The target is a hemerythrin-like metal-binding protein from Clostridium.

Target sequence: MKLIWEKSLEIGYPDIDNQHKELLERINYFFESVNSGATKEEVIRILDFLEKYTNDHCKLEEEIQRKYNYGKYNQQCIQHQVFRNHLQDIRYIYESYGVTGAVINYMQQKILDFWNYHIQKLDKDFGRFLKEKCKVTI

Starting binder sequence: GLLEKYKREFKPAADAASEKALKNVRRHAGVTAFKAKGKDDKLSDQLEALAKEIQVKIEEVQRANQ

This is the structural model for those sequences.
Amino acid sequence: MKLIWEKSLEIGYPDIDNQHKELLERINYFFESVNSGATKEEVIRILDFLEKYTNDHCKLEEEIQRKYNYGKYNQQCIQHQVFRNHLQDIRYIYESYGVTGAVINYMQQKILDFWNYHIQKLDKDFGRFLKEKCKVTI
Amino acid sequence: GLLEKYKREFKPAADAASEKALKNVRRHAGVTAFKAKGKDDKLSDQLEALAKEIQVKIEEVQRANQ
């Protein structure tokens, strides 16, 4: 499984687009490691990255959304928190039962769901909002 | 079953505005949704929806405490 970066994924805000590219690269690295037999350390490392990423990404989006008064800010933050909850549950399950094929499959599915929801929802709504409010930005 | 059990736990935790109790039932719903995945996907989806509902309440409680 490999995610492909395409220009159609860009929302037109460089800092956010760069964060999405970094996320895609890190997800693909994890998917590759699963094919090679992911280690305990690799599972923990991707969980730590994703927790930090979602915190930093939400902060950046909050700054932009407040600047332009975007009305769906609370929905976005709840979706980010739902993903962080999945990561917390995965860590709890991992610490209780160890690294299993079921845990790895669940991680991959939740990571993929976050990628698809985040990119597609954000691209459709937030990108459209920026174009309407800020005509000169991209 | 477990869905009805967690619904029964959710209401008192919400009425008490107990962040700790809400977080515990949210985690139980989430972990149980994981365990149900692939065996009873309808139950798994219902438990994930419940966990999201509980998370919304957690954030309401957190805002009220500020």

The structures and binding effects described here, however plausible, are all computed rather than measured.

The first step is R26N+E48F, which seems, in the prediction, highly unfavorable to binding. In the starting design, binder Arg26 rests against target Asn85 and forms a salt bridge with Asp89. Binder Glu48 hydrogen-bonds to target His86 and Tyr106 and pairs with Lys110. Neither replacement carries a charge, which may be why the variant has no reliable placement. The starting design remains the parent, the best so far and the base for the next swap.

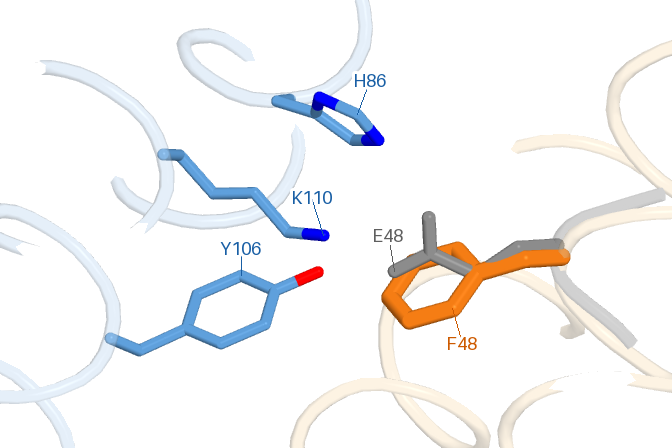
E48F on the parent's pose, with the old side chain gray, the new one orange, and target His86, Tyr106 and Lys110 blue. Only one of the repeated predictions is pictured each time, with dashes for its possible hydrogen bonds; the description keeps to bonds found in a majority of the models.

Next is R27L, whose predicted affinity comes out far behind the parent's. Binder Arg27 lies against target Tyr92. Leucine could in principle cover an aromatic ring too, yet the model no longer settles on a way to dock the binder. That contact alone doesn't explain the loss.

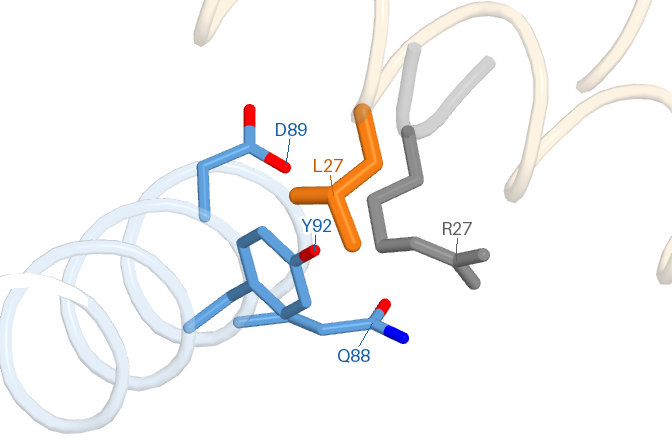
R27L beside target Gln88, Asp89 and Tyr92.

According to the prediction, K37F makes the binder better at holding the target. Lys37, in a binder loop, has no lasting contact, whereas phenylalanine nestles against target Asn105, Tyr106 and Gln109. A broad, flat ring probably covers this surface better than a flexible, charged chain. Elsewhere, binder Lys52 picks up target Ile78, while binder Lys35 loses its hydrogen bond and close contact with target Tyr97. This variant becomes the parent.

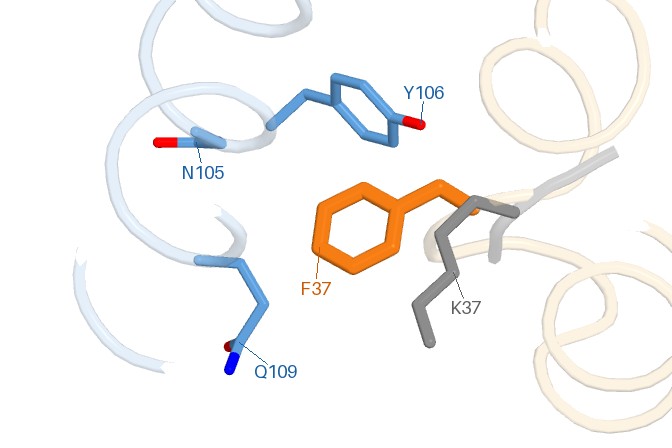
K37F with target Asn105, Tyr106 and Gln109.

With F34L, the computed consequence is greatly weakened binding. Phe34, on the binder's second helix, sits in a hydrophobic patch formed by target Ile93, Ala102, Val103 and Tyr106. Leucine is also greasy, but it is smaller and has no flat face, so it probably fills the patch poorly. No dependable complex emerges.

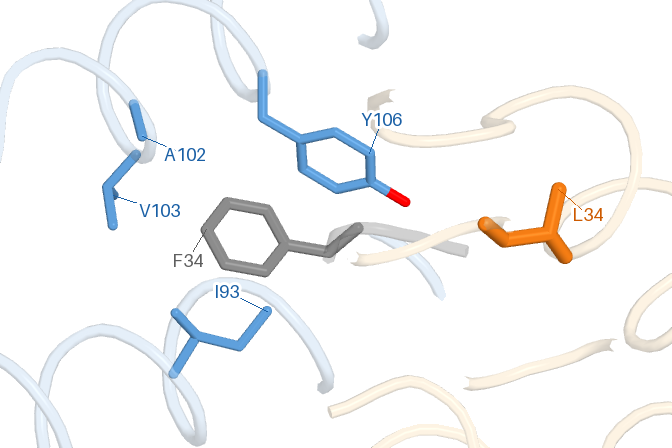
F34L on the parent's pose, among target Ile93, Ala102, Val103 and Tyr106.

F34V, placed in the same parent, looks very unfavorable to predicted binding. Valine is shorter still and unlikely to span the patch from target Ile93 to Tyr106, and again the binder's position is uncertain. The two swaps together suggest that hydrophobicity is not enough here, so Phe34 stays.

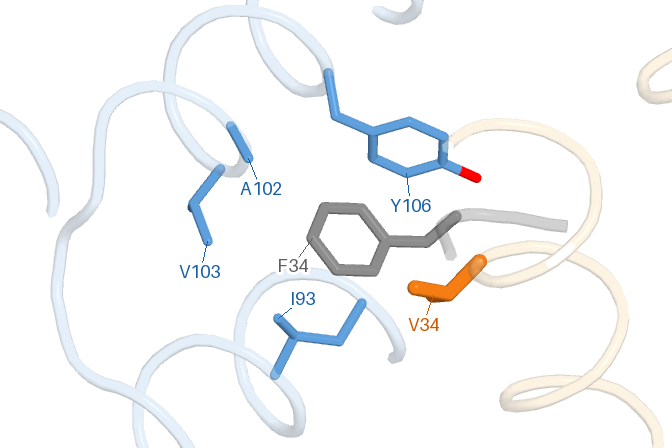
F34V on the parent's pose, among target Ile93, Ala102, Val103 and Tyr106.

The modelled affinity of the F37M variant comes out behind the parent's. Methionine keeps the contact with target Tyr106 but lets go of Asn105 and Gln109, presumably because a slender chain covers less than a ring. Binder Lys35 returns to target Tyr97, and binder Glu59 takes over from Lys52 at target Ile78, but these adjustments apparently don't make up the difference.

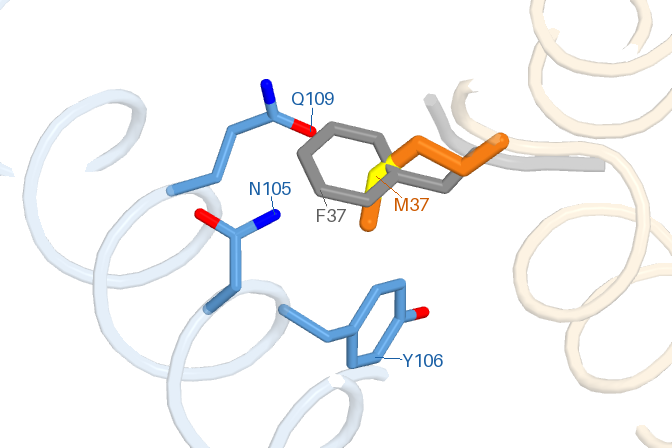
F37M with target Asn105, Tyr106 and Gln109.

R26A+K35A+E48K+K52A is predicted to make the binder much worse at holding the target. The alanines remove Arg26's salt bridge to target Asp89, Lys35's faint contact with target Tyr97, and the stretch of Lys52 that lies on target Ile78 and Val82. E48K puts a positive charge where an acid paired with target Lys110. Any of these could contribute, and the variant finds no convincing fit.

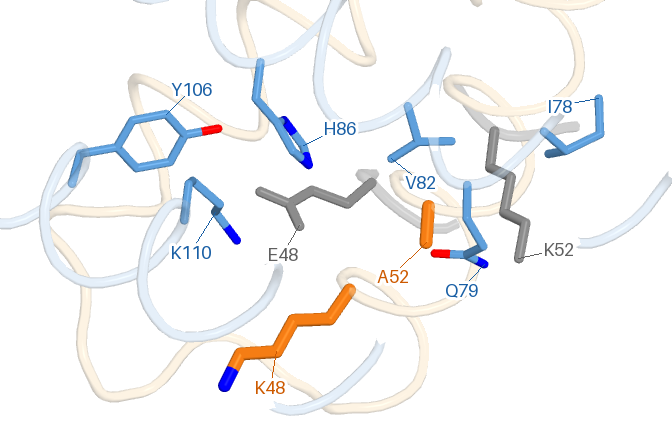
E48K and K52A on the parent's pose, with target Ile78, Gln79, Val82, His86, Tyr106 and Lys110.

The expected consequence of F34K+K35R+E48D+E59D is sharply weakened binding, with no trustworthy docked structure. Three swaps keep their charge: binder positions 35 and 59 only graze the target, while position 48 now has a shorter reach toward target Tyr106 and Lys110. F34K brings a charge into the hydrophobic patch, making it the natural suspect, though this step doesn't isolate it.

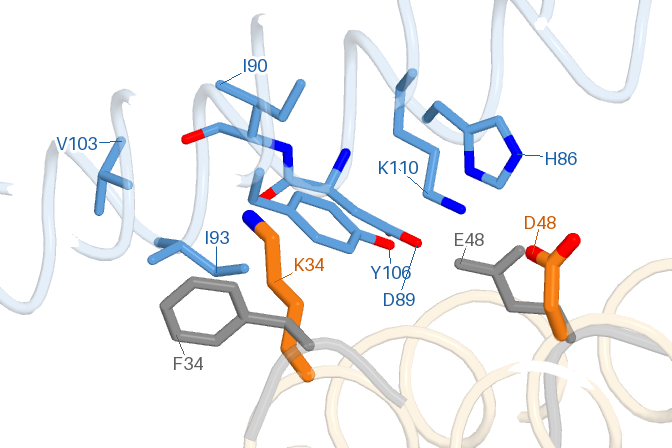
F34K and E48D on the parent's pose, with target His86, Asp89, Ile90, Ile93, Val103, Tyr106 and Lys110.

In the model, V56M appears strongly unfavorable to binding. Val56, on the binder's third helix, leans on target Ile78, but methionine makes no consistent contact. The binder shifts on the target, and its Lys52 comes away from both Ile78 and Val82. A compact, branched side chain may seat this helix in a way that a long, flexible one cannot.

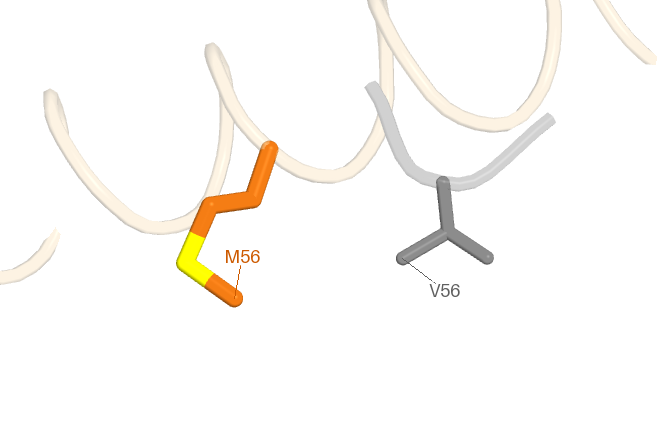
V56M, with the parent laid onto the new pose and no target residue near enough to draw.

Set against the parent, the F37I variant falls far behind in computed affinity, and its binding mode is unresolved. Isoleucine branches close to the backbone and probably cannot extend across target Asn105, Tyr106 and Gln109 as the ring does. As with methionine, an aliphatic side chain is no match for the binder's Phe37.

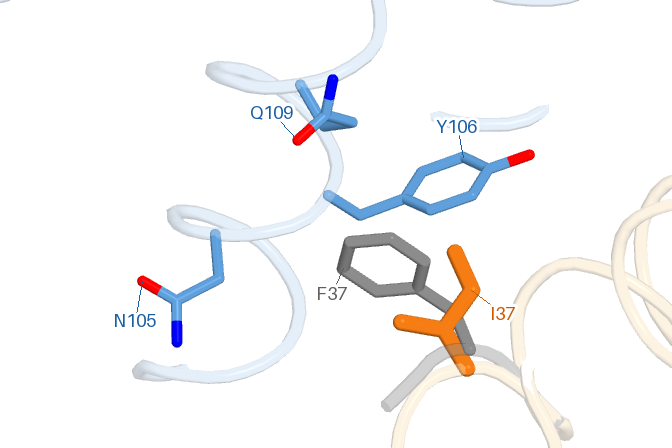
F37I on the parent's pose, with target Asn105, Tyr106 and Gln109.

The prediction has P12E+R26K+F37K+E48N leaving the binder far less able to hold the target. Binder Pro12 has no regular contact, but the other three positions do. F37K undoes the earlier gain, E48N removes the charge facing target Lys110, and R26K changes the group that meets target Asp89. The model cannot place this variant with confidence, and the swaps' separate effects are unknown.

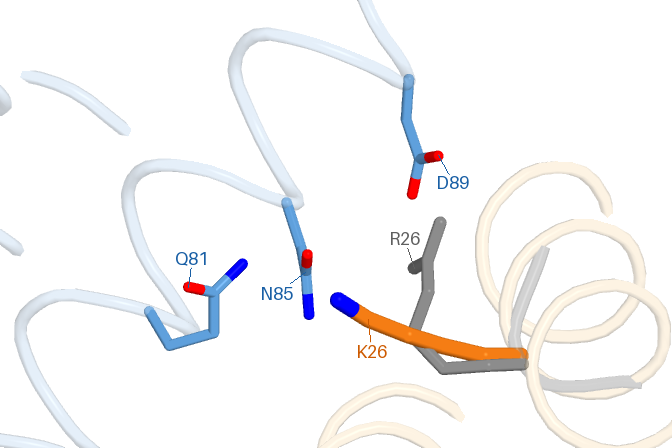
R26K on the parent's pose, with target Gln81, Asn85 and Asp89.

For G30L+F34W+F37N+Q55L, the predicted consequence is a steep drop in binding. Binder Gly30 just brushes target Asp89 and Tyr106, so leucine may crowd that spot, as tryptophan may crowd the patch around Phe34. Asparagine gives up the ring at position 37, and leucine cannot make binder Gln55's hydrogen bond to target Asn85. No clear docking arrangement survives the combination.

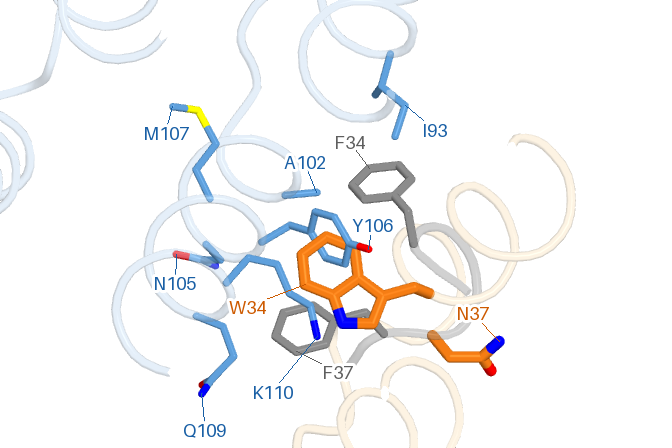
F34W and F37N on the parent's pose, with target Ile93, Ala102, Asn105, Tyr106, Met107, Gln109 and Lys110.

R26K+Q55E seems deeply unfavorable to computed binding and leaves the binder's placement in doubt. Both original residues meet target Asn85, with binder Gln55 also resting on target Gln81. Lysine keeps the charge facing target Asp89 but lacks arginine's flat, multi-donor head, while glutamate keeps glutamine's shape but cannot donate a hydrogen bond. Either difference might matter at this polar site.

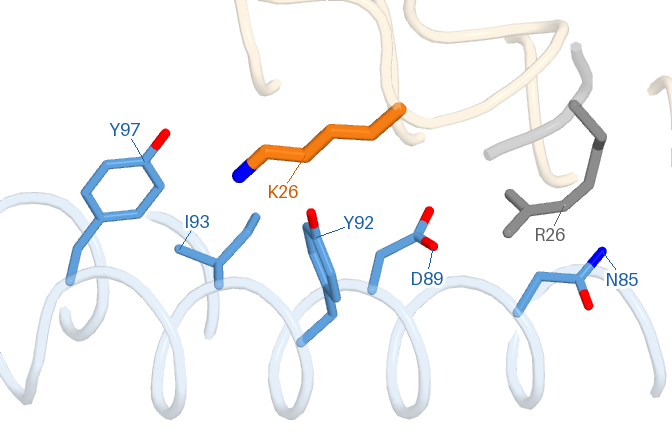
R26K on the parent's pose, with target Asn85, Asp89, Tyr92, Ile93 and Tyr97.

The predicted affinity of the K52A variant trails the parent's by a wide margin. Binder Lys52 lies across target Ile78 and Val82, whereas alanine only skims Val82 and Asn85. Binder Gln55 also loses its hydrogen bond to target Asn85, although binder Glu59 gains a contact with target Gln81. Lysine's long carbon chain likely serves as a hydrophobic cover here, so the parent keeps it.

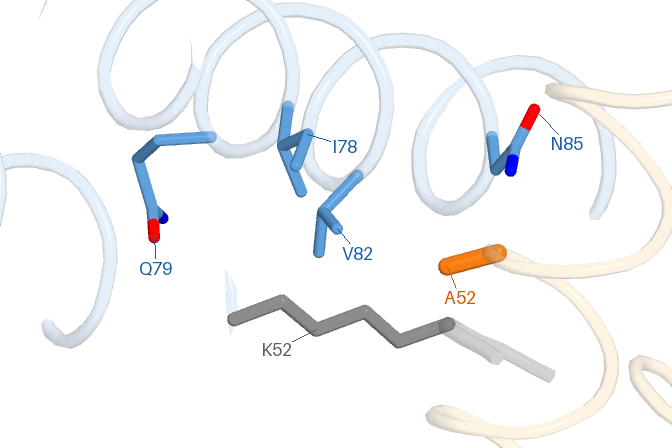
K52A with target Ile78, Gln79, Val82 and Asn85.

According to the model, R27L+V56I improves the binder's hold on the target. Leu27 keeps the contact with target Tyr92 but gives up the salt bridge that Arg27 makes to target Asp89 in this parent. Ile56 stays on target Ile78, retaining valine's branching with an extra carbon. Binder Glu48 regains its hydrogen bond to target His86, while binder Lys52 leaves Ile78.

R27L fared badly alone, which makes it tempting to credit V56I, but that earlier parent lacked Phe37 and V56I is never tested separately. Both swaps enter the new parent.

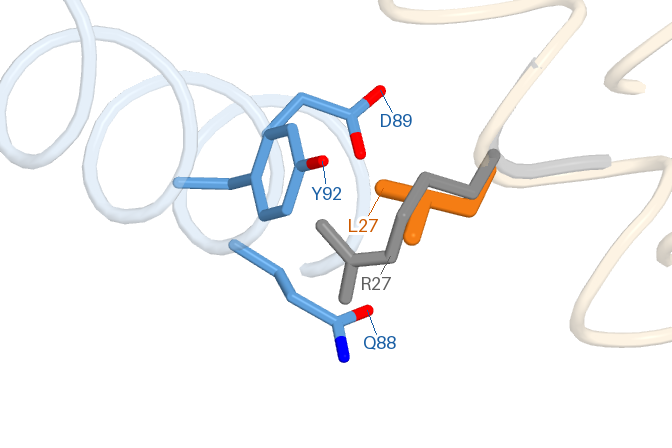
R27L beside target Gln88, Asp89 and Tyr92.

The modelled consequence of R26M+E48D is much weaker binding, without a credible bound structure. Methionine could still lie against target Asn85 but cannot form Arg26's salt bridge with target Asp89. Aspartate keeps its charge for target Lys110, though it may fall short of target His86 and Tyr106, where Glu48 makes hydrogen bonds. The pair doesn't reveal which change matters more.

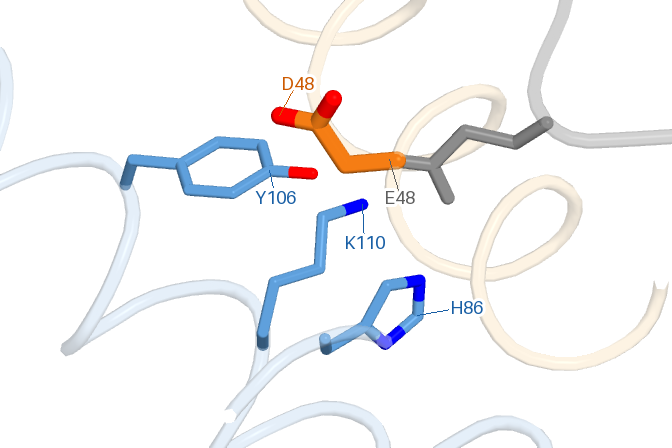
E48D on the parent's pose, with target His86, Tyr106 and Lys110.

It seems that A17G+A21S+E48D+E59R, placed in the parent, is favorable to predicted binding. Binder positions 17 and 21 make no sustained contact before or after. Asp48 keeps the salt bridge to target Lys110 but loses the contacts with His86 and Tyr106, and binder Leu27 slips off target Tyr92. Where Glu59 only grazed target Ile78 and Gln81, the longer Arg59 lies along Cys77 and Ile78 and hydrogen-bonds to Asn74.

That extra reach is a plausible source of the gain, though no variant isolates it. All four swaps are carried forward. Since aspartate is tolerated here, R26M becomes the likelier cause of the previous step's loss.

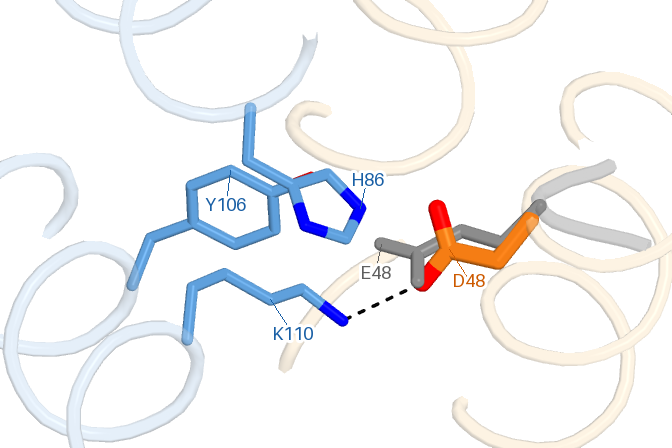
E48D with target His86, Tyr106 and Lys110.

The R26E+L27P+G30P+F37Y variant comes out far behind the parent in expected affinity and has no well-defined position on the target. Glu26 would face target Asp89 with a like charge. Binder positions 27 and 30 touch the target only lightly, but prolines there probably disrupt the second helix. Tyrosine keeps the ring at position 37, and its added hydroxyl cannot be judged in this company.

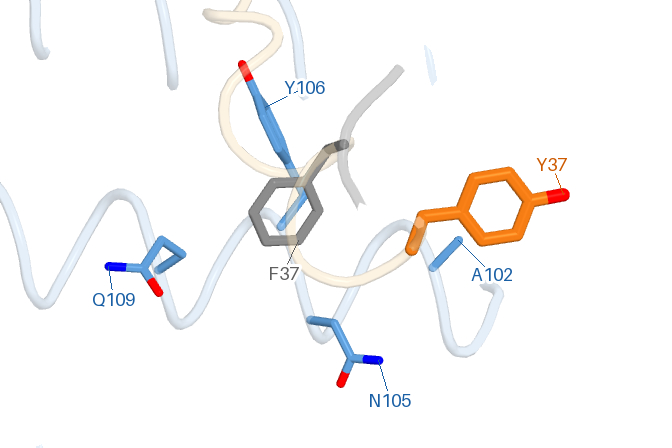
F37Y on the parent's pose, with target Ala102, Asn105, Tyr106 and Gln109.

The best design overall is therefore the starting binder with A17G+A21S+R27L+K37F+E48D+V56I+E59R. It is predicted to bind far better than the start, through a confidently modelled interface.

Final binder sequence: GLLEKYKREFKPAADAGSEKSLKNVRLHAGVTAFKAFGKDDKLSDQLDALAKEIQIKIREVQRANQ

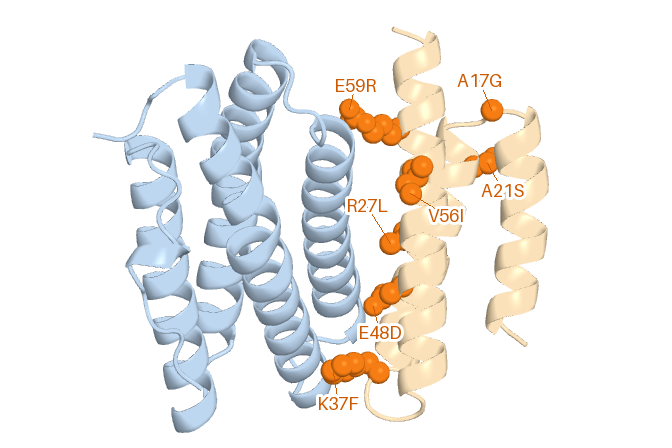
The whole final complex, with the target pale blue, the binder pale orange, and side chains that differ from the start as orange spheres.

For this target, the predictions favor phenylalanine at two binder positions: 34, in the patch of target Ile93, Ala102, Val103 and Tyr106, and 37, across target Asn105, Tyr106 and Gln109. Binder Val31 adds a hydrophobic contact with target Tyr92. Along the binder's third helix, they favor the long chain of Lys52 on target Val82 and a branched residue at 56, isoleucine in the best design, on target Ile78.

The favored polar contacts join binder Arg26 to target Asp89, an acid at binder position 48 to target Lys110, and binder Gln55 to target Asn85, with binder Arg59 extending the interface to target Asn74. The evidence for these is less direct, because those positions only ever change alongside others.

The clearest things to avoid, by these predictions, are aliphatic stand-ins for either phenylalanine, alanine at 52 and methionine at 56. Replacing Arg26, removing the negative charge at 48, and putting prolines in the second helix also look risky, as they appear only in variants predicted to bind much worse.